# Side-chain preferences of a nanobody against a Vibrio antitoxin protein

The target is the antitoxin Xre/MbcA/ParS-like toxin-binding domain-containing protein of Vibrio ishigakensis.

Target sequence: MQSQLDKSIQILSTWGANASQVEAILTSEFIQSELETRTKHIIAIQECLELLFSEQKRRVEFMAKKNKSALFPTKKPLEIISSGSLHDLEEVHAKVRSMVCI

Starting nanobody, numbered sequentially: QVQLQESGGGLVQPGGSLRLSCAASGFAFSVTNMGWFRQAPGKEREFVAASFASDGSTNYADSVKGRFTISTDNAKNTVYLQMNSLNSGDTAVYYCAARSVLSRRRNFAENIQYWGQGTQVTVSS

The two are predicted to dock like this:
């Protein structure tokens, strides 16, 4: 678990998350099983992005910057995840995964 | 692999200044709380300064307030300790320390994840 937690923190930082956003997404107040679920989603999102975009710059732009995707019309994906809601994290994961299956 | 490598220690006269550096690798530096500790011979390791990643706030031991300044450079993954107006009581091995932003302990000294090897600072009269 600790190595997956460290990997997830690194991924979030790479997407441009600040320390407050990392704290909101991965707070130590979550029980172990919820932290495992959250880290699994974060890692899976990054794996999907690696299939979709060959350049890290494009992955960061998709997560943290303005994009024209119909899947994220109002908020940037990182902004959605930063709510700290598991549902929001799962929704972003599902949307990004749907892009890979095309 | 996590690495914390201190530099900038040495011999200095009372009233002098030194700047310590700690180069970090192997973890997400910009979202990690960084700090400095010191240990004089025969004494317990003591807190010197901390920098908190979430808001950039700093905290200092009373014995160094107004004389020491902690700062960070996220581009270089480096934390600094500027030490001014040094006196013999500042003679110690200085250690760089890293603590997760996910740690909830008020006392920075609790739950340190990583320690550096230390750099010697000697203030001689």
């Amino acid at each position: 678990m600790q190595s997956q937690l460290d990997k997830s923190i690194q991924i979030l930082s790479t997407w441009g998350a600040n320390a407050s956003q990392v704290e909101a997404i991965l707070t130590s107040e979550f029980i172990q099983s919820e932290l495992e679920t959250r880290t699994k989603h974060i890692i899976a999102i990054q794996e999907c992005l690696e299939l979709l975009f060959s350049e890290q710059k494009r992955r960061v732009e998709f997560m943290a910057k303005k994009n024209k995707s119909a899947l994220f019309p109002t908020k940037k994906p990182l902004e959605i995840i930063s709510s700290g809601s598991l549902h929001d994290l799962e929704e972003v994961h599902a949307k990004v995964r749907s892009m890979v299956c095309i | 692999q996590v690495q914390l490598q201190e530099s900038g220690g040495g011999l200095v006269q009372p009233g002098g200044s030194l700047r310590l550096s700690c180069a970090a690798s192997g973890f997400a530096f910009s979202v990690t709380n960084m700090g400095w500790f010191r240990q004089a011979p025969g004494k317990e390791r003591e807190f010197v300064a901390a920098s908190f990643a979430s808001d950039g706030s700093t905290n200092y031991a009373d014995s160094v307030k107004g004389r020491f300044t902690i700062s960070t450079d996220n581009a270089k993954n480096t934390v600094y300790l500027q030490m001014n107006s040094l006196n013999s009581g500042d003679t110690a091995v200085y250690y760089c320390a890293a603590r997760s932003v996910l740690s909830r302990r008020r006392n920075f000294a609790e739950n340190i994840q990583y320690w550096g090897q230390g750099t010697q600072v000697t203030v001689s009269s």

All structures and binding outcomes here are computed predictions, and none comes from an assay.

## The loops facing the target's helices

The first step makes the nanobody replacements A53->G/V101->Y. A53 in CDR2 grazes target A19, and V101 in CDR3 rests against target E23. Predicted affinity falls, so the starting design remains the current lead. The variant has no reliable pose; tyrosine may be too bulky, or glycine may loosen CDR2.

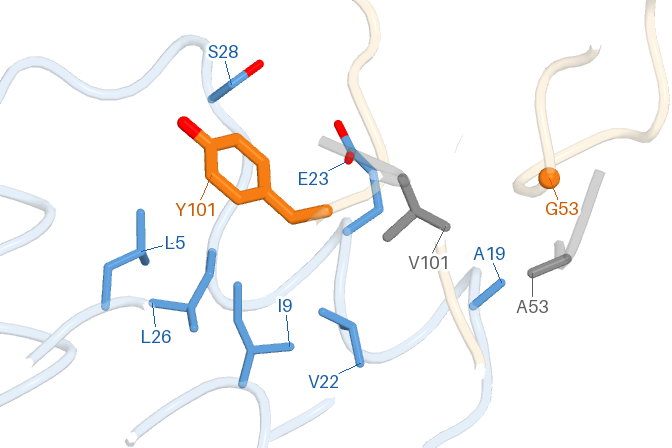
A53->G/V101->Y near target A19 and E23, with old side chains gray, new ones orange and target residues blue. Here and below, any dashes link polar atoms that lie close in one sampled model; the discussion ignores those that don't recur across predictions.

F27->H/Q113->K alters two peripheral residues: F27 in CDR1 brushes target Q10, and Q113 in CDR3 skims target Q2 and D6. The pair is predicted to impair binding and is dropped. No dependable complex emerges, and such faint original contacts do not explain the loss.

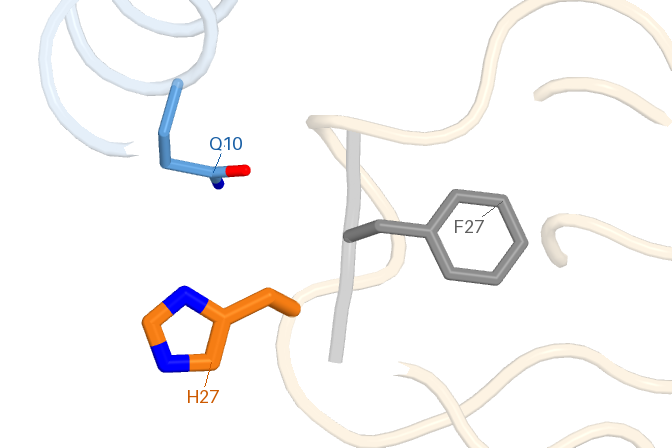
F27->H beside target Q10, overlaid on the earlier pose.

Within CDR1, A28->T/V31->L enlarges the residue lying on target Q10 and the one nestled against target N18, A19 and V22. Predicted affinity falls, leaving the current lead in place. The variant's placement is uncertain, perhaps because these sites have little spare room.

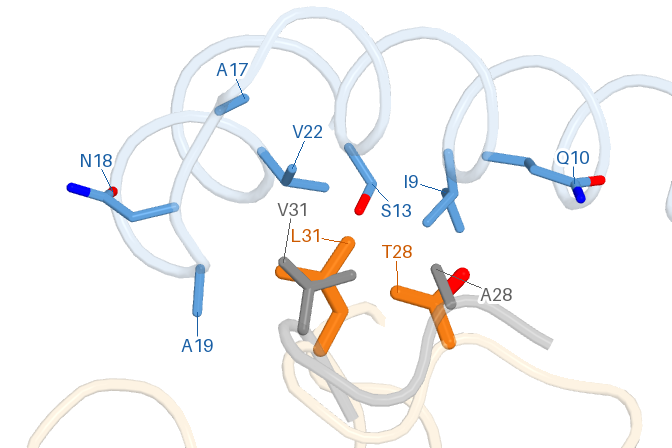
A28->T/V31->L near target Q10, N18, A19 and V22.

The next step is S54->Q/Q113->K. S54 in CDR2 only just reaches target A19, S20 and E23, as Q113 does target Q2 and D6. Predicted affinity rises, and this becomes the current lead. K113 forms a salt bridge with target D6, Q54 keeps the same light contacts, and V101 leaves target E23. The charge pairing plausibly helps, although lysine brought no net gain alongside H27 and cannot take sole credit.

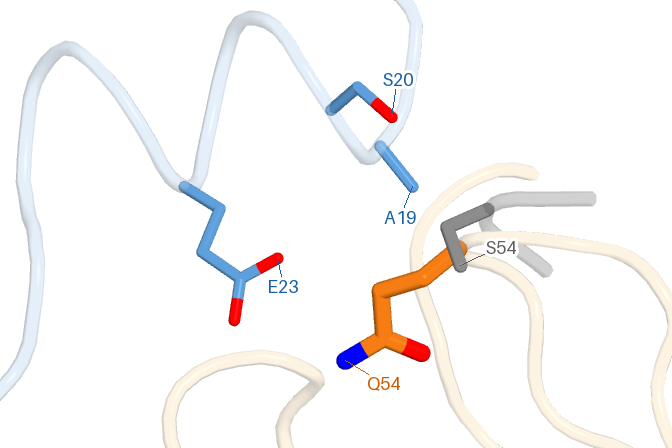
S54->Q beside target A19, S20 and E23.

## CDR1, CDR3 and the hydrophobic patch

V31->T/L102->S puts hydroxyl groups at two nonpolar positions. V31 meets target N18, A19 and V22, while L102 in CDR3 covers target L5, I9, E23 and L26. Predicted affinity falls sharply, and neither replacement is kept. No pose is assured; burying polar groups against this largely hydrophobic surface is probably costly.

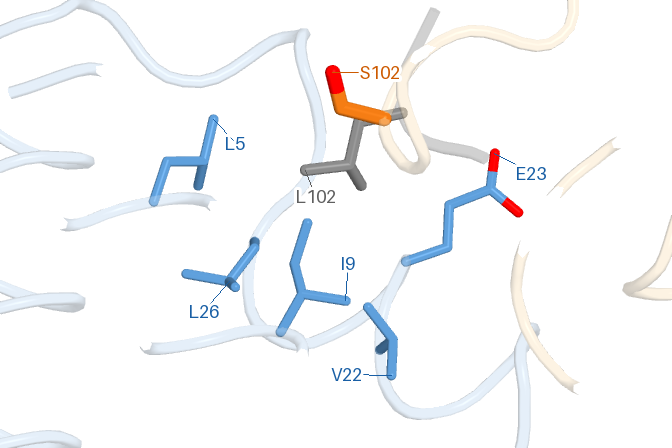
L102->S among target L5, I9, E23 and L26, overlaid on the earlier pose.

In F27->Y/R104->N, the ring grazing target Q10 gains a hydroxyl, and the CDR3 arginine lying against target S28 becomes short and neutral. The step is predicted to impair binding severely and is discarded. Without a trustworthy pose, the loss of arginine's reach and charge is only one possible cause.

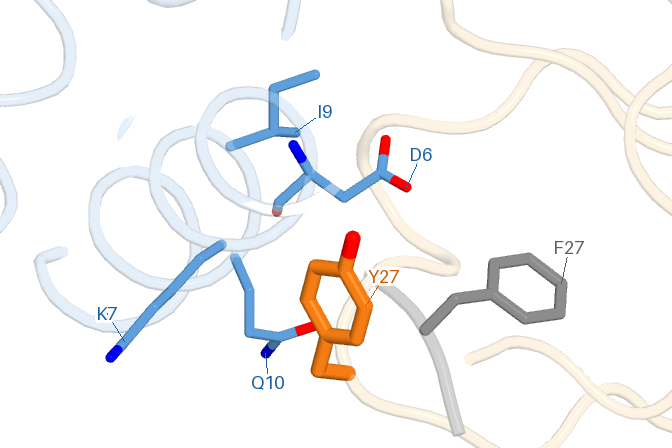
F27->Y near target D6 and Q10, superimposed on the earlier pose.

R104->D/Y114->H reverses the charge beside target S28 and replaces a CDR3 tyrosine that lightly touches target D6. Predicted affinity falls steeply, so the current lead stands. The complex is unresolved, but aspartate could be repelled by the nearby target acid E23.

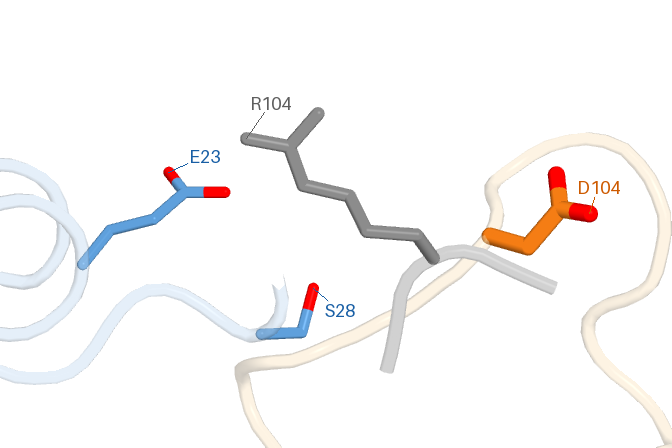
R104->D near target E23 and S28, overlaid on the earlier pose.

A28->T/K113->L changes an alanine now skimming target Q10 and S13, and the lysine paired with target D6. A large fall in predicted affinity rules the pair out. No reliable contacts can be assigned, but leucine cannot form the salt bridge, and threonine may crowd the helix.

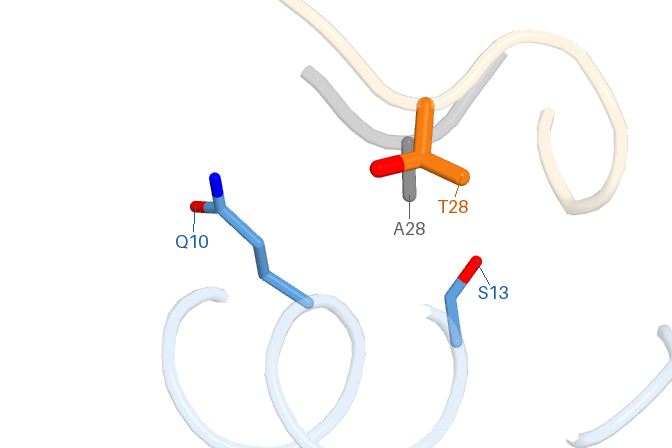
A28->T beside target Q10 and S13.

F27->L/L102->P replaces the ring near target Q10 and the leucine spanning target L5, I9, E23 and L26. It is predicted to improve binding and becomes the current lead. L27 remains marginal, while P102 sits against target A19, V22 and E23. Q54 settles onto target A19 and S20, and binder S100 gains a hydrogen bond to target D6 as K113 loses its salt bridge. Proline may restrain CDR3 in a shape that reseats the nanobody, though its effect is not separated from that of L27.

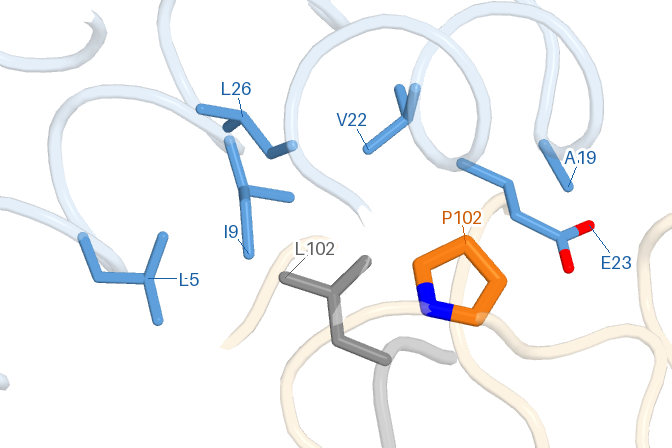
L102->P among target L5, I9, A19, V22, E23 and L26.

V31->S/Y114->F follows. V31 now contacts target S13, N18, A19 and V22, and Y114 hydrogen-bonds to target Q2 and D6. Predicted affinity falls greatly, and the variant is set aside. Its pose is uncertain, but serine offers less nonpolar surface and phenylalanine lacks the hydrogen-bonding hydroxyl, so either could be responsible.

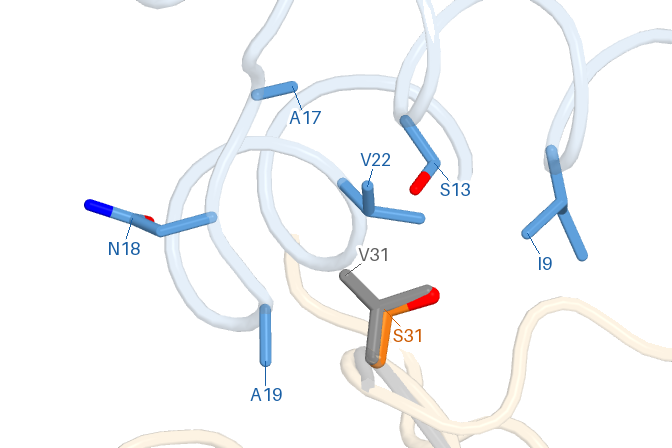
V31->S near target S13, N18, A19 and V22, laid onto the earlier pose.

P102->V/Y114->L exchanges the proline on target A19, V22 and E23 and the tyrosine bonded to target Q2 and D6. These replacements are predicted to impair binding strongly and are not retained. No clear arrangement results, possibly because loop restraint and polar anchoring disappear together.

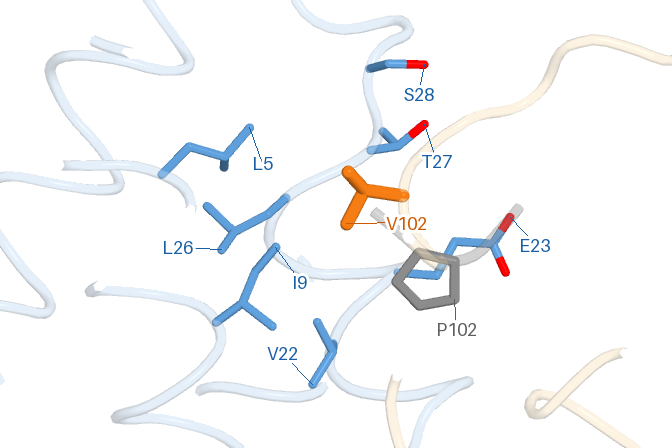
P102->V near target V22, E23 and L26.

## CDR3, its neighbors and the target's L26–F30 loop

In S103->A/K113->Q, a CDR3 serine grazing target E23 loses its hydroxyl, and the lysine now resting on target Q2 reverts to glutamine. Predicted affinity rises substantially, making this the current lead. Q113 still meets target Q2, and A103 lightly touches target E23, T27, S28 and E29.

Their neighbors change more. V101 moves from target L26 to S28, P102 forms a backbone-to-backbone hydrogen bond with target S28, and R104 gains a backbone hydrogen bond to target E29. Packing is lost between Q54 and target S20, and between P102 and target A19. Alanine may favor a conformation that aligns the two loops, while lysine, already without its salt bridge, may have become dispensable.

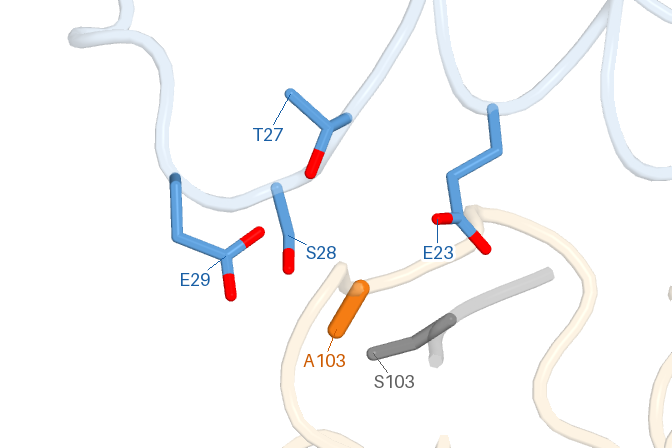
S103->A beside target E23, T27, S28 and E29.

L27->M/R105->T alters the leucine brushing target Q10 and a CDR3 arginine with a backbone hydrogen bond to target E29. Predicted affinity is essentially unchanged, and the current lead is retained. M27 stays peripheral, T105 only grazes target E29, and R104 leaves target E23. P102 gains a further backbone hydrogen bond to target S28, which may compensate.

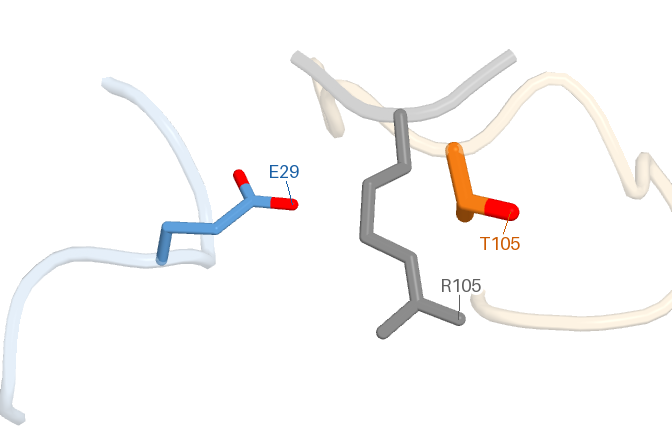
R105->T beside target E29.

S30->G/V101->G strips the side chains from a CDR1 serine just reaching target S13 and the valine seated on target L5 and S28. Predicted affinity falls heavily, and the step is rejected. The variant cannot be placed reliably; the glycines probably sacrifice packing and make both loops more mobile.

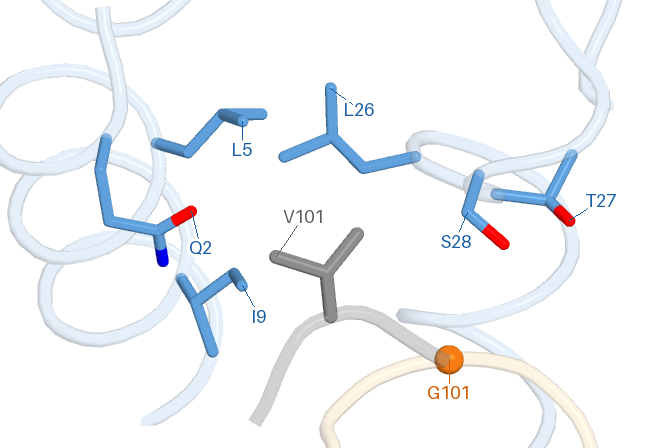
V101->G near target L5 and S28, superimposed on the earlier pose.

S100->I/P102->L replaces the serine hydrogen-bonded to target D6 and the proline that contacts target V22 and E23 and makes backbone hydrogen bonds with T27 and S28. The pair is predicted to impair binding greatly and is dropped. No settled pose is found. Isoleucine lacks serine's hydroxyl, and leucine, though accommodated in the starting design, may not support the present loop shape.

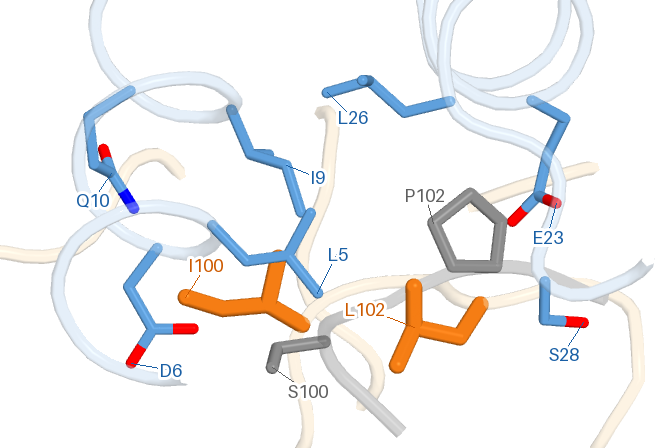
S100->I/P102->L near target D6, E23 and S28.

R104->K/R106->H changes two CDR3 arginines. R104 lies against target E23 and E29, with a backbone hydrogen bond to the latter, whereas R106 has no persistent partner. Predicted affinity falls, so both arginines stay. K104 retains only the packing on target E29, and hydrogen bonds vanish between binder R105 and target E29 and between binder N111 and target S28. Lysine's charge may not substitute for arginine's broad guanidinium group, or R106 may support the loop indirectly.

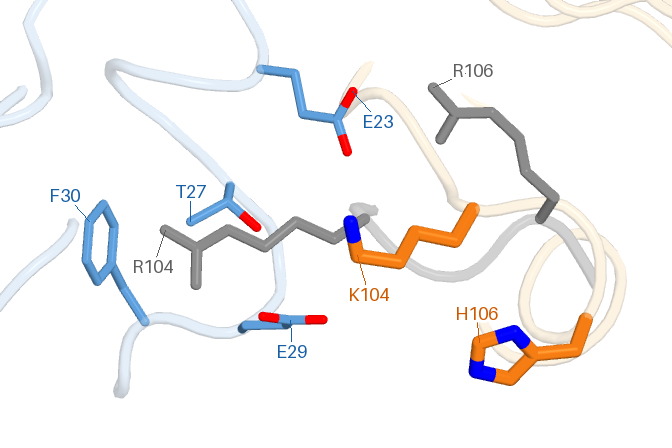
R104->K/R106->H near target E23, T27, E29 and F30.

Q54->S/P102->L restores two starting residues. Q54 rests on target A19 and hydrogen-bonds to target E23 and, through a backbone contact, S20; P102 engages target V22, E23, T27 and S28. Predicted affinity falls sharply, and the current lead holds. With no dependable pose, the likeliest reading is that serine is too short to reach target E23, that leucine disturbs the loop pairing, or both.

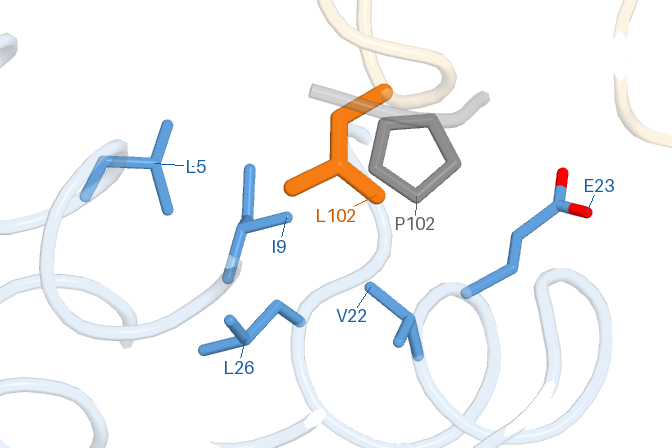
P102->L among target L5, I9, V22, E23 and L26.

## The interface as a whole

The best design carries F27->L/S54->Q/L102->P/S103->A. Its interface is confidently modelled, and its predicted affinity is far above that of the start.

Final sequence: QVQLQESGGGLVQPGGSLRLSCAASGLAFSVTNMGWFRQAPGKEREFVAASFAQDGSTNYADSVKGRFTISTDNAKNTVYLQMNSLNSGDTAVYYCAARSVPARRRNFAENIQYWGQGTQVTVSS

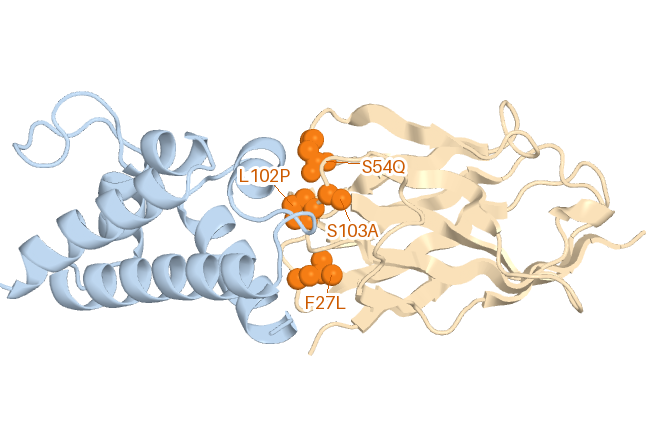
The final complex, with the target pale blue, the nanobody pale orange and side chains that differ from the start as orange spheres.

The predictions favor compact nonpolar side chains against the target's helices: binder A28 on target Q10, V31 on target N18, A19 and V22, and V101 on target L5. Around them they favor hydrogen-bond donors, with binder S100 and Y114 addressing target D6 and Q54 reaching target E23. A salt bridge from binder position 113 is not required.

Along the target's T27–E29 stretch, the preferred CDR3 has proline at 102, alanine at 103 and arginine at 104, an arrangement that allows backbone hydrogen bonding. Binder positions 27 and 105 tolerate some variation.

Because every step pairs two replacements, single-position preferences remain inferences. With that limit, the predictions argue against enlarging binder positions 28 and 31, making 31 or 102 polar, putting glycine or tyrosine at 101, replacing R104 or Y114, and removing P102 once the interface has formed around it.